A tryptophan in a loop, with hydrophobic helix surfaces and several arginines nearby, marked the site on our target, a transposase of an IS642-like element from Bacillales.

The target sequence, possibly a single domain, was: MKRLKITNDHGWTPRTLRKEERKIKNISLRQRVIAVRLVMEGYLGKDVASMLNLCRQSVAFYVSLFNEGGLDLLLDRKYPPGREPFLTPEQQQELKQTILTHTPAELGWDIASSWNTRILQSYIREHYGVDMSREGIRKLLHRM

We began with this 64-residue minibinder: HEEIDENGMTKAQREERDEEILFYRVIIGLLKEAIKKSKSKKLEERIKRFLKQYQRYLAEALAQ

Backbone model:
């Protein structure tokens, strides 16, 4: 297995990248920066993929974009992600607490008194910016 | 042009029922685990109420 490496930091450090992450509202773009920062901090590409719920190839692609053109190229929207990232561990924990303690109606999200994967799909898209299939949502819930 | 089975359901309706059944089984499992981990009696009773509701929905879906 090849080790991903930041070969040109373009003047960025983990600290300055973390500061930029806080400014980025688009969740998909923010995850690109987080992925690069974690590799810069020495995490293995497979571990970064697991932590961010991305495929390994997406992490490798983001690292290659950053090595080529820094944050400007990494955030260029003409290079769409190879696939949408899954929820972060923190987002998964937040989602779990929401589902277990509230109905959609109690949150003002829907008129329904119970969750289903259609409502969850819409909720996750709007709240986290992630498009998950209904099957993907069930698999996520099962793993929790 | 939709095909209807002997129970009056389209393929899409059967697939939605099957998706709901799969979801209810998963959420029931999560709720049972959350009851075991609960530190608050008020929270535990709330989770038990949700569990009963999803169990009822599962039974209704299986009956179709």
């Amino acid at each position: 297995m090849k080790r991903l490496k930041i070969t040109n930091d373009h003047g960025w450090t983990p600290r300055t990248l973390r500061k930029e992450e806080r400014k980025i509202k688009n969740i998909s773009l923010r995850q690109r920066v987080i992925a690069v920062r974690l590799v810069m901090e020495g995490y293995l590409g497979k571990d970064v993929a697991s932590m961010l719920n991305l495929c390994r190839q997406s992490v490798a692609f983001y690292v290659s974009l950053f090595n080529e053109g820094g944050l400007d190229l990494l955030l260029d929207r003409k290079y769409p992600p190879g696939r949408e990232p899954f929820l972060t561990p923190e987002q998964q924990q937040e989602l779990k607490q929401t589902i277990l303690t509230h109905t959609p109606a109690e949150l003002g999200w829907d008129i329904a008194s119970s969750w289903n994967t259609r409502i969850l799909q819409s909720y996750i898209r709007e709240h986290y910016g992630v498009d998950m299939s209904r099957e993907g949502i069930r698999k996520l819930l099962h793993r929790m | 042009h939709e095909e209807i089975d002997e129970n009056g359901m389209t393929k899409a309706q059967r697939e939605e029922r099957d998706e709901e059944i799969l979801f209810y089984r998963v959420i029931i499992g999560l709720l049972k685990e959350a009851i075991k981990k609960s530190k608050s009696k008020k929270l535990e009773e709330r989770i038990k109420r949700f569990l009963k509701q999803y169990q009822r929905y599962l039974a209704e879906a299986l009956a179709q």

Structures and outcomes alike came from computation, with no assay behind them. Every edit was to the binder, whose two contacting helices faced the site.

## Step 1: F23M and F50D

Phe23, on the first helix, lay against the target's Trp115, Asn116, Thr117, Leu120 and Leu141, while Phe50, on the second, covered target residues Leu100 through Thr103. The predicted outcome of F23M with F50D was a loss, so the start remained the running best. No reliable pose emerged, though a charge probably suited Phe50's patch poorly.

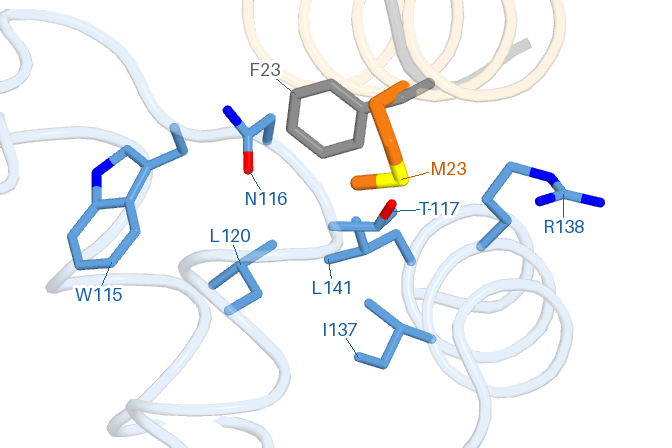
F23M is overlaid on the earlier pose near target Trp115 and Leu141, with the old side chain gray, the new orange and target residues blue. Here and below, any dashes link polar atoms that lie close in one sampled model; some don't hold up in repeat predictions, and the text doesn't count them.

## Step 2: F23M and Y57N

Here F23M came with Y57N, which replaced a tyrosine resting on target Ser114. The model said the pair weakened the interface, and it was dropped. Asn57 hydrogen-bonded to Ser114, while Met23 missed target Trp115, perhaps for lack of a broad ring.

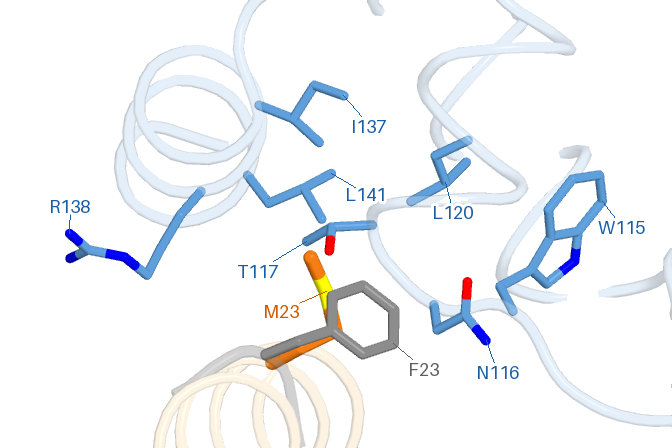
F23M is shown among target Trp115, Thr117, Leu120 and Leu141.

## Step 3: E16D and F50H

E16D shortened a glutamate paired with target Arg118 and Arg134, and F50H changed the ring over target Leu100 through Thr103. With both present, the binder's predicted hold loosened, and neither stayed. Asp16 kept both salt bridges but stopped packing against Arg118. His50 lost Leu100 and Thr103, suggesting that a smaller, more polar ring covered too little.

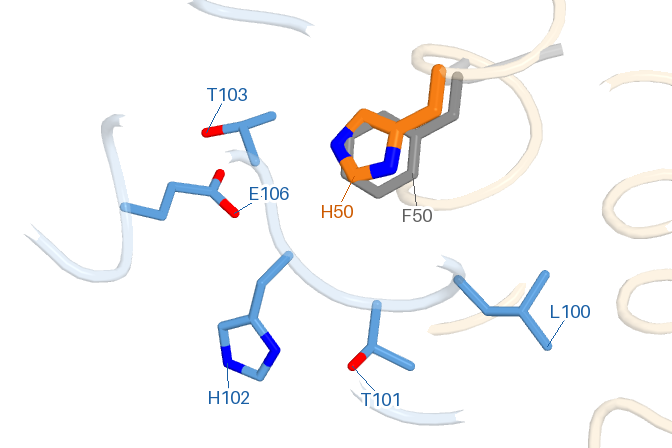
F50H appears beside target Leu100, Thr101, His102 and Thr103.

## Step 4: E19D and E20N

On the first helix, Glu19 formed a salt bridge with target Arg138, and Glu20 had no lasting partner. The computed result of E19D with E20N was an improvement, giving a new running best.

The pose shifted. Asp19 met target Thr117 and paired with Arg134, while Asn20 hydrogen-bonded to Thr117, including its backbone. The binder's Glu15 and Leu22 also gained target Arg134 and Leu141, respectively. Shorter side chains plausibly let the helix seat better, though neither edit was tested alone.

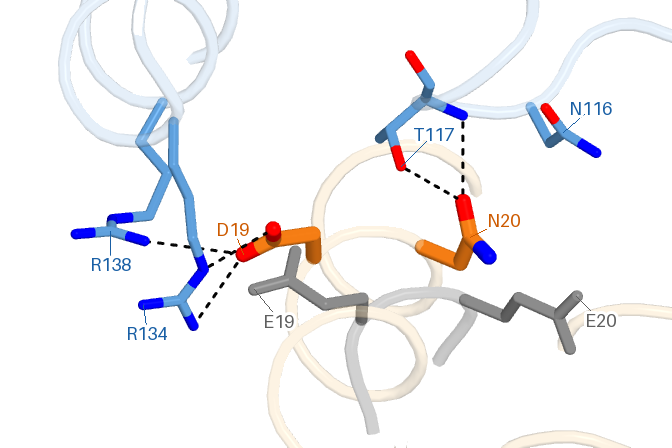
E19D and E20N are shown with target Thr117, Arg134 and Arg138.

## Step 5: E15Y and Q53T

E15Y replaced a glutamate paired with target Arg134, and Q53T a glutamine grazing target Ser113 and Ser114. The model rated the interface about the same, so the running best stood. Neither new residue held a contact, and Asn20 lost its hydrogen bonds. New links from Glu16 to target Arg134 and Asp19 to target Thr117 may have compensated.

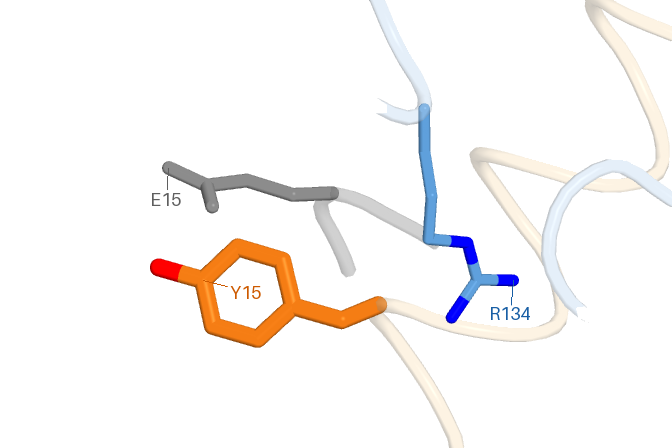
E15Y is shown near target Arg134.

## Step 6: L43Q and I47Y

Leu43 and Ile47, on the second helix, had no consistent contact with the target. With L43Q and I47Y in place, the predicted hold tightened, and both were carried forward. Tyr47 reached target Leu100 and Phe23 added target Ile99, although Glu15 lost its salt bridge. Wider hydrophobic coverage was a likely reason, but Gln43, still out of contact, could have helped indirectly.

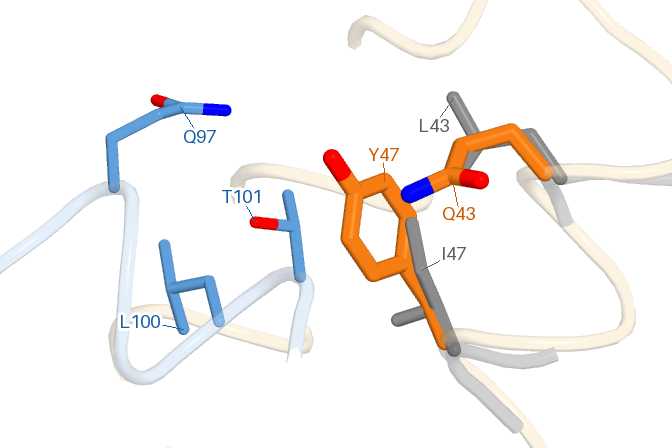
I47Y and L43Q appear with target Gln97, Leu100 and Thr101.

## Step 7: L22F

Leu22 nestled against target Arg138, Leu141 and His142. For predicted engagement, L22F was a loss, and leucine stayed. Phe22 gave up Leu141, Asn20 lost its hydrogen bonds, and Phe23 left target Ile99. The bulkier ring seemed to nudge the helix out of position.

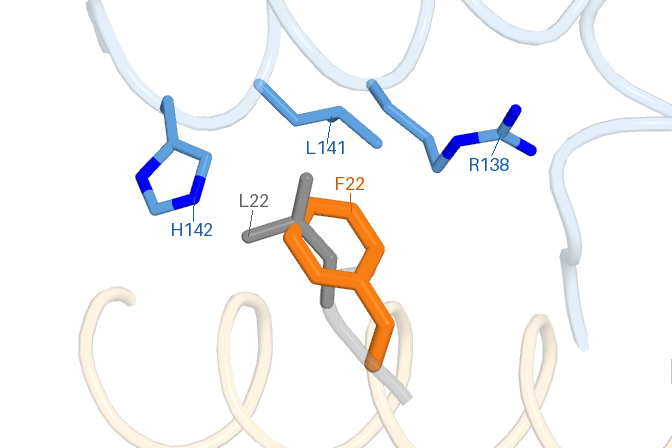
L22F is shown beside target Arg138, Leu141 and His142.

## Step 8: D19W and R46Q

Asp19 touched target Thr117 and bridged Arg134 and Arg138, while the binder's Arg46 bonded to target Glu106 and the Thr101 backbone. In the model, D19W with R46Q weakened the interface, and both were discarded. Trp19 lay against the two arginines, Gln46 found no partner, and Asn20's bonds disappeared. Losing complementary charge on both helices probably mattered.

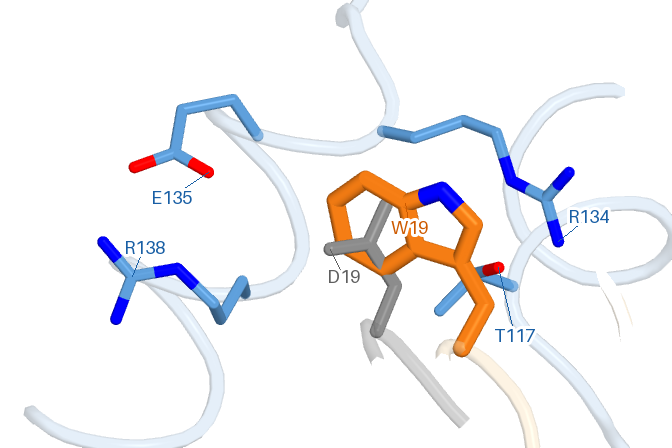
D19W appears among target Thr117, Arg134, Glu135 and Arg138.

## Step 9: F23R and F50I

F23R and F50I replaced the rings on the target's Trp115 and Leu100 patches, respectively. The predicted hold loosened sharply, and the running best was unchanged. There was no trustworthy pose to inspect, but burying arginine among hydrophobic residues would likely be costly, and isoleucine offered less surface than a ring.

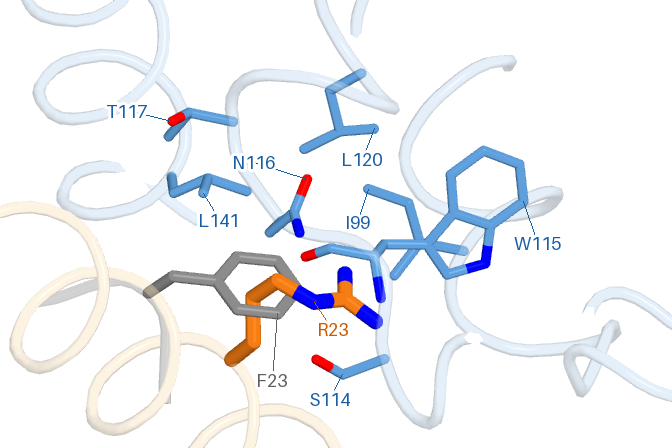
F23R is shown among target Ile99, Trp115, Leu120 and Leu141.

## Step 10: N20T and Q43S

Asn20 hydrogen-bonded to target Thr117, whereas Gln43 had no partner. The computed outcome of N20T with Q43S was a large loss, and neither was kept. Neither replacement engaged the target, and Phe23 slipped off target Ile99. Branched threonine perhaps could not reproduce the amide's bonding geometry, though its effect was not isolated.

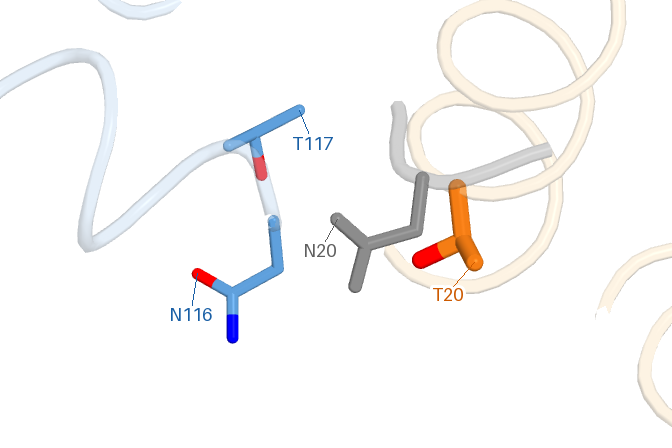
N20T appears beside target Asn116 and Thr117.

## Step 11: E16T and E45A

In the running best, neither Glu16 nor Glu45 touched the target steadily. The model said E16T with E45A left the interface intact, and the pair was not adopted. The replacements made no contacts either, which presumably explained the tolerance.

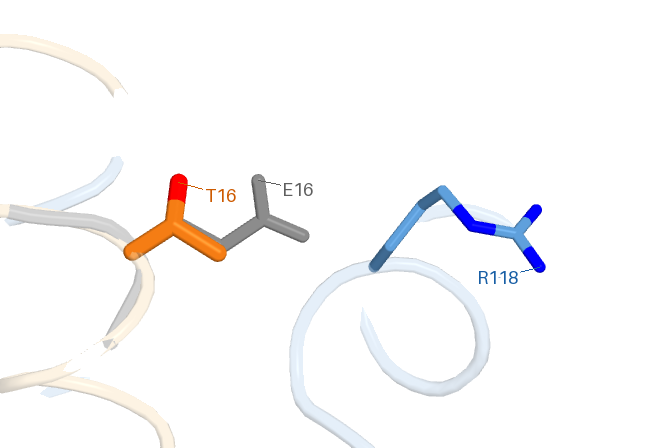
E16T is shown with target Arg118.

## Step 12: E15Q and Y54M

Glu15 leaned on target Arg134, while Tyr54 covered target Ser114 and Trp115 and bonded to the latter's backbone. Given E15Q and Y54M, the predicted grip held about level, leaving the running best in place. Gln15 only brushed target Arg138, and Met54 only brushed Trp115. Phe50 gained target His102, but the contacts did not fully explain why so little changed.

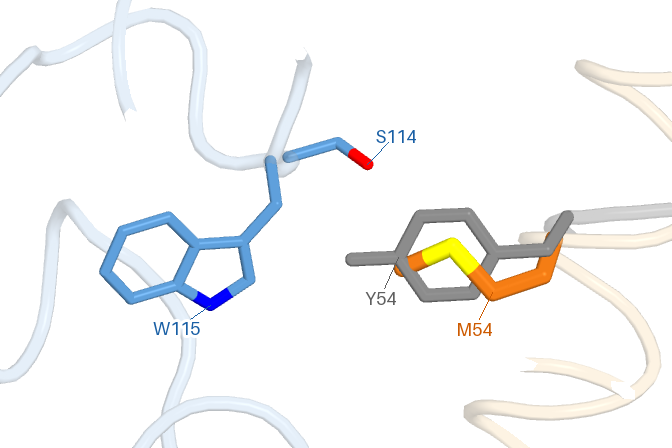
Y54M appears beside target Ser114 and Trp115.

## Step 13: L22G and Y54A

L22G replaced the leucine against target Arg138, Leu141 and His142, and Y54A the tyrosine over target Ser114 and Trp115. Predicted engagement fell steeply, and both were set aside. Both positions lost contact, as did Asn20, and Phe23 left target Ile99. Two missing side chains, plus glycine's tendency to destabilize helices, were plausible causes.

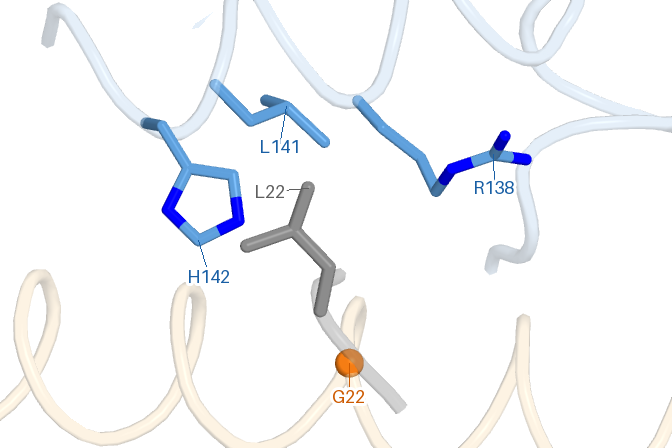
L22G is shown with target Arg138, Leu141 and His142.

## Step 14: N20Q and L30Y

N20Q lengthened the amide bonded to target Thr117, and L30Y enlarged a leucine touching target Lys96, Leu100 and Met144. The modelled interface was much weaker, so neither stayed. Tyr30 kept those partners and added packing and a backbone hydrogen bond at target Leu141. However, Gln20 lost Thr117, Leu22 lost Leu141, and Phe23 lost target Ileine99's contact. Either larger residue might have unseated the helix.

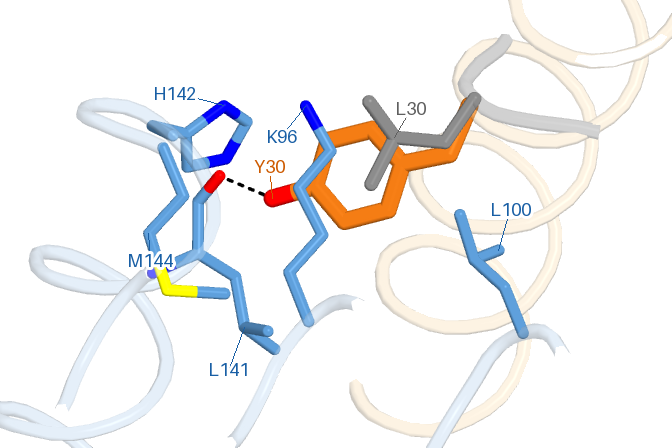
L30Y appears among target Lys96, Leu100, Leu141 and Met144.

## Step 15: Y57N

Y57N now came alone, replacing the ring on target Ser114. With it present, the predicted hold tightened, and this became the running best. Asn57 hydrogen-bonded to Ser114, and Phe50 picked up target His102. A small amide apparently suited this polar loop. That pointed to F23M as the liability in step 2, although the surrounding sequence differed.

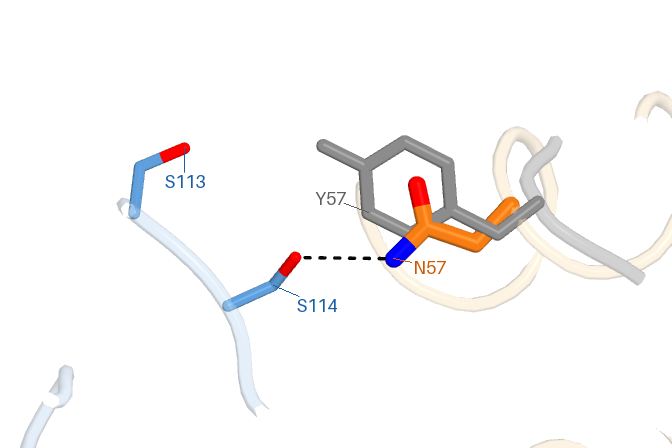
Y57N is shown beside target Ser113 and Ser114.

## Step 16: E15Q

Glu15 now only skimmed target Arg134. The predicted outcome of E15Q was essentially no change, and glutamate stayed. Gln15 grazed target Arg138, and Asn20 added packing against target Thr117. Position 15 seemed too peripheral for its charge to matter.

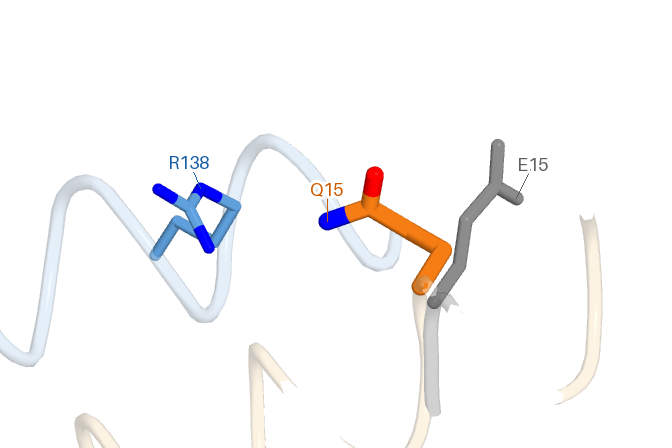
E15Q appears near target Arg138.

## What the predictions favored

The overall best carried E19D, E20N, L43Q, I47Y and Y57N. It ranked far above the start, with a confidently predicted interface.

Its sequence was: HEEIDENGMTKAQREERDDNILFYRVIIGLLKEAIKKSKSKKQEERYKRFLKQYQRNLAEALAQ

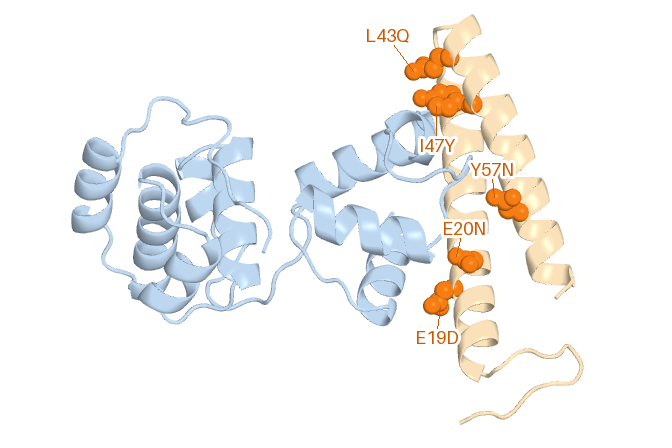
The final complex shows the target in pale blue, the binder in pale orange and side chains differing from the start as orange spheres.

The predictions favored a hydrophobic center, with Phe23 against target Trp115 and Leu141, and Leu30, Tyr47 and Phe50 around target Leu100. Leucine suited position 22 better than phenylalanine. Around that center, they favored precisely sized polar groups: Asp19 by target Arg134 and Arg138, Asn20 at target Thr117, Asn57 at target Ser114, and Arg46 opposite target Glu106.

Binder positions 15, 16, 45 and 53 tolerated change, and 54 accepted methionine. Judging mostly from paired edits, the things to avoid were replacing the central phenylalanines, removing the complementary charges, resizing Asn20, and stripping the side chains from positions 22 and 54.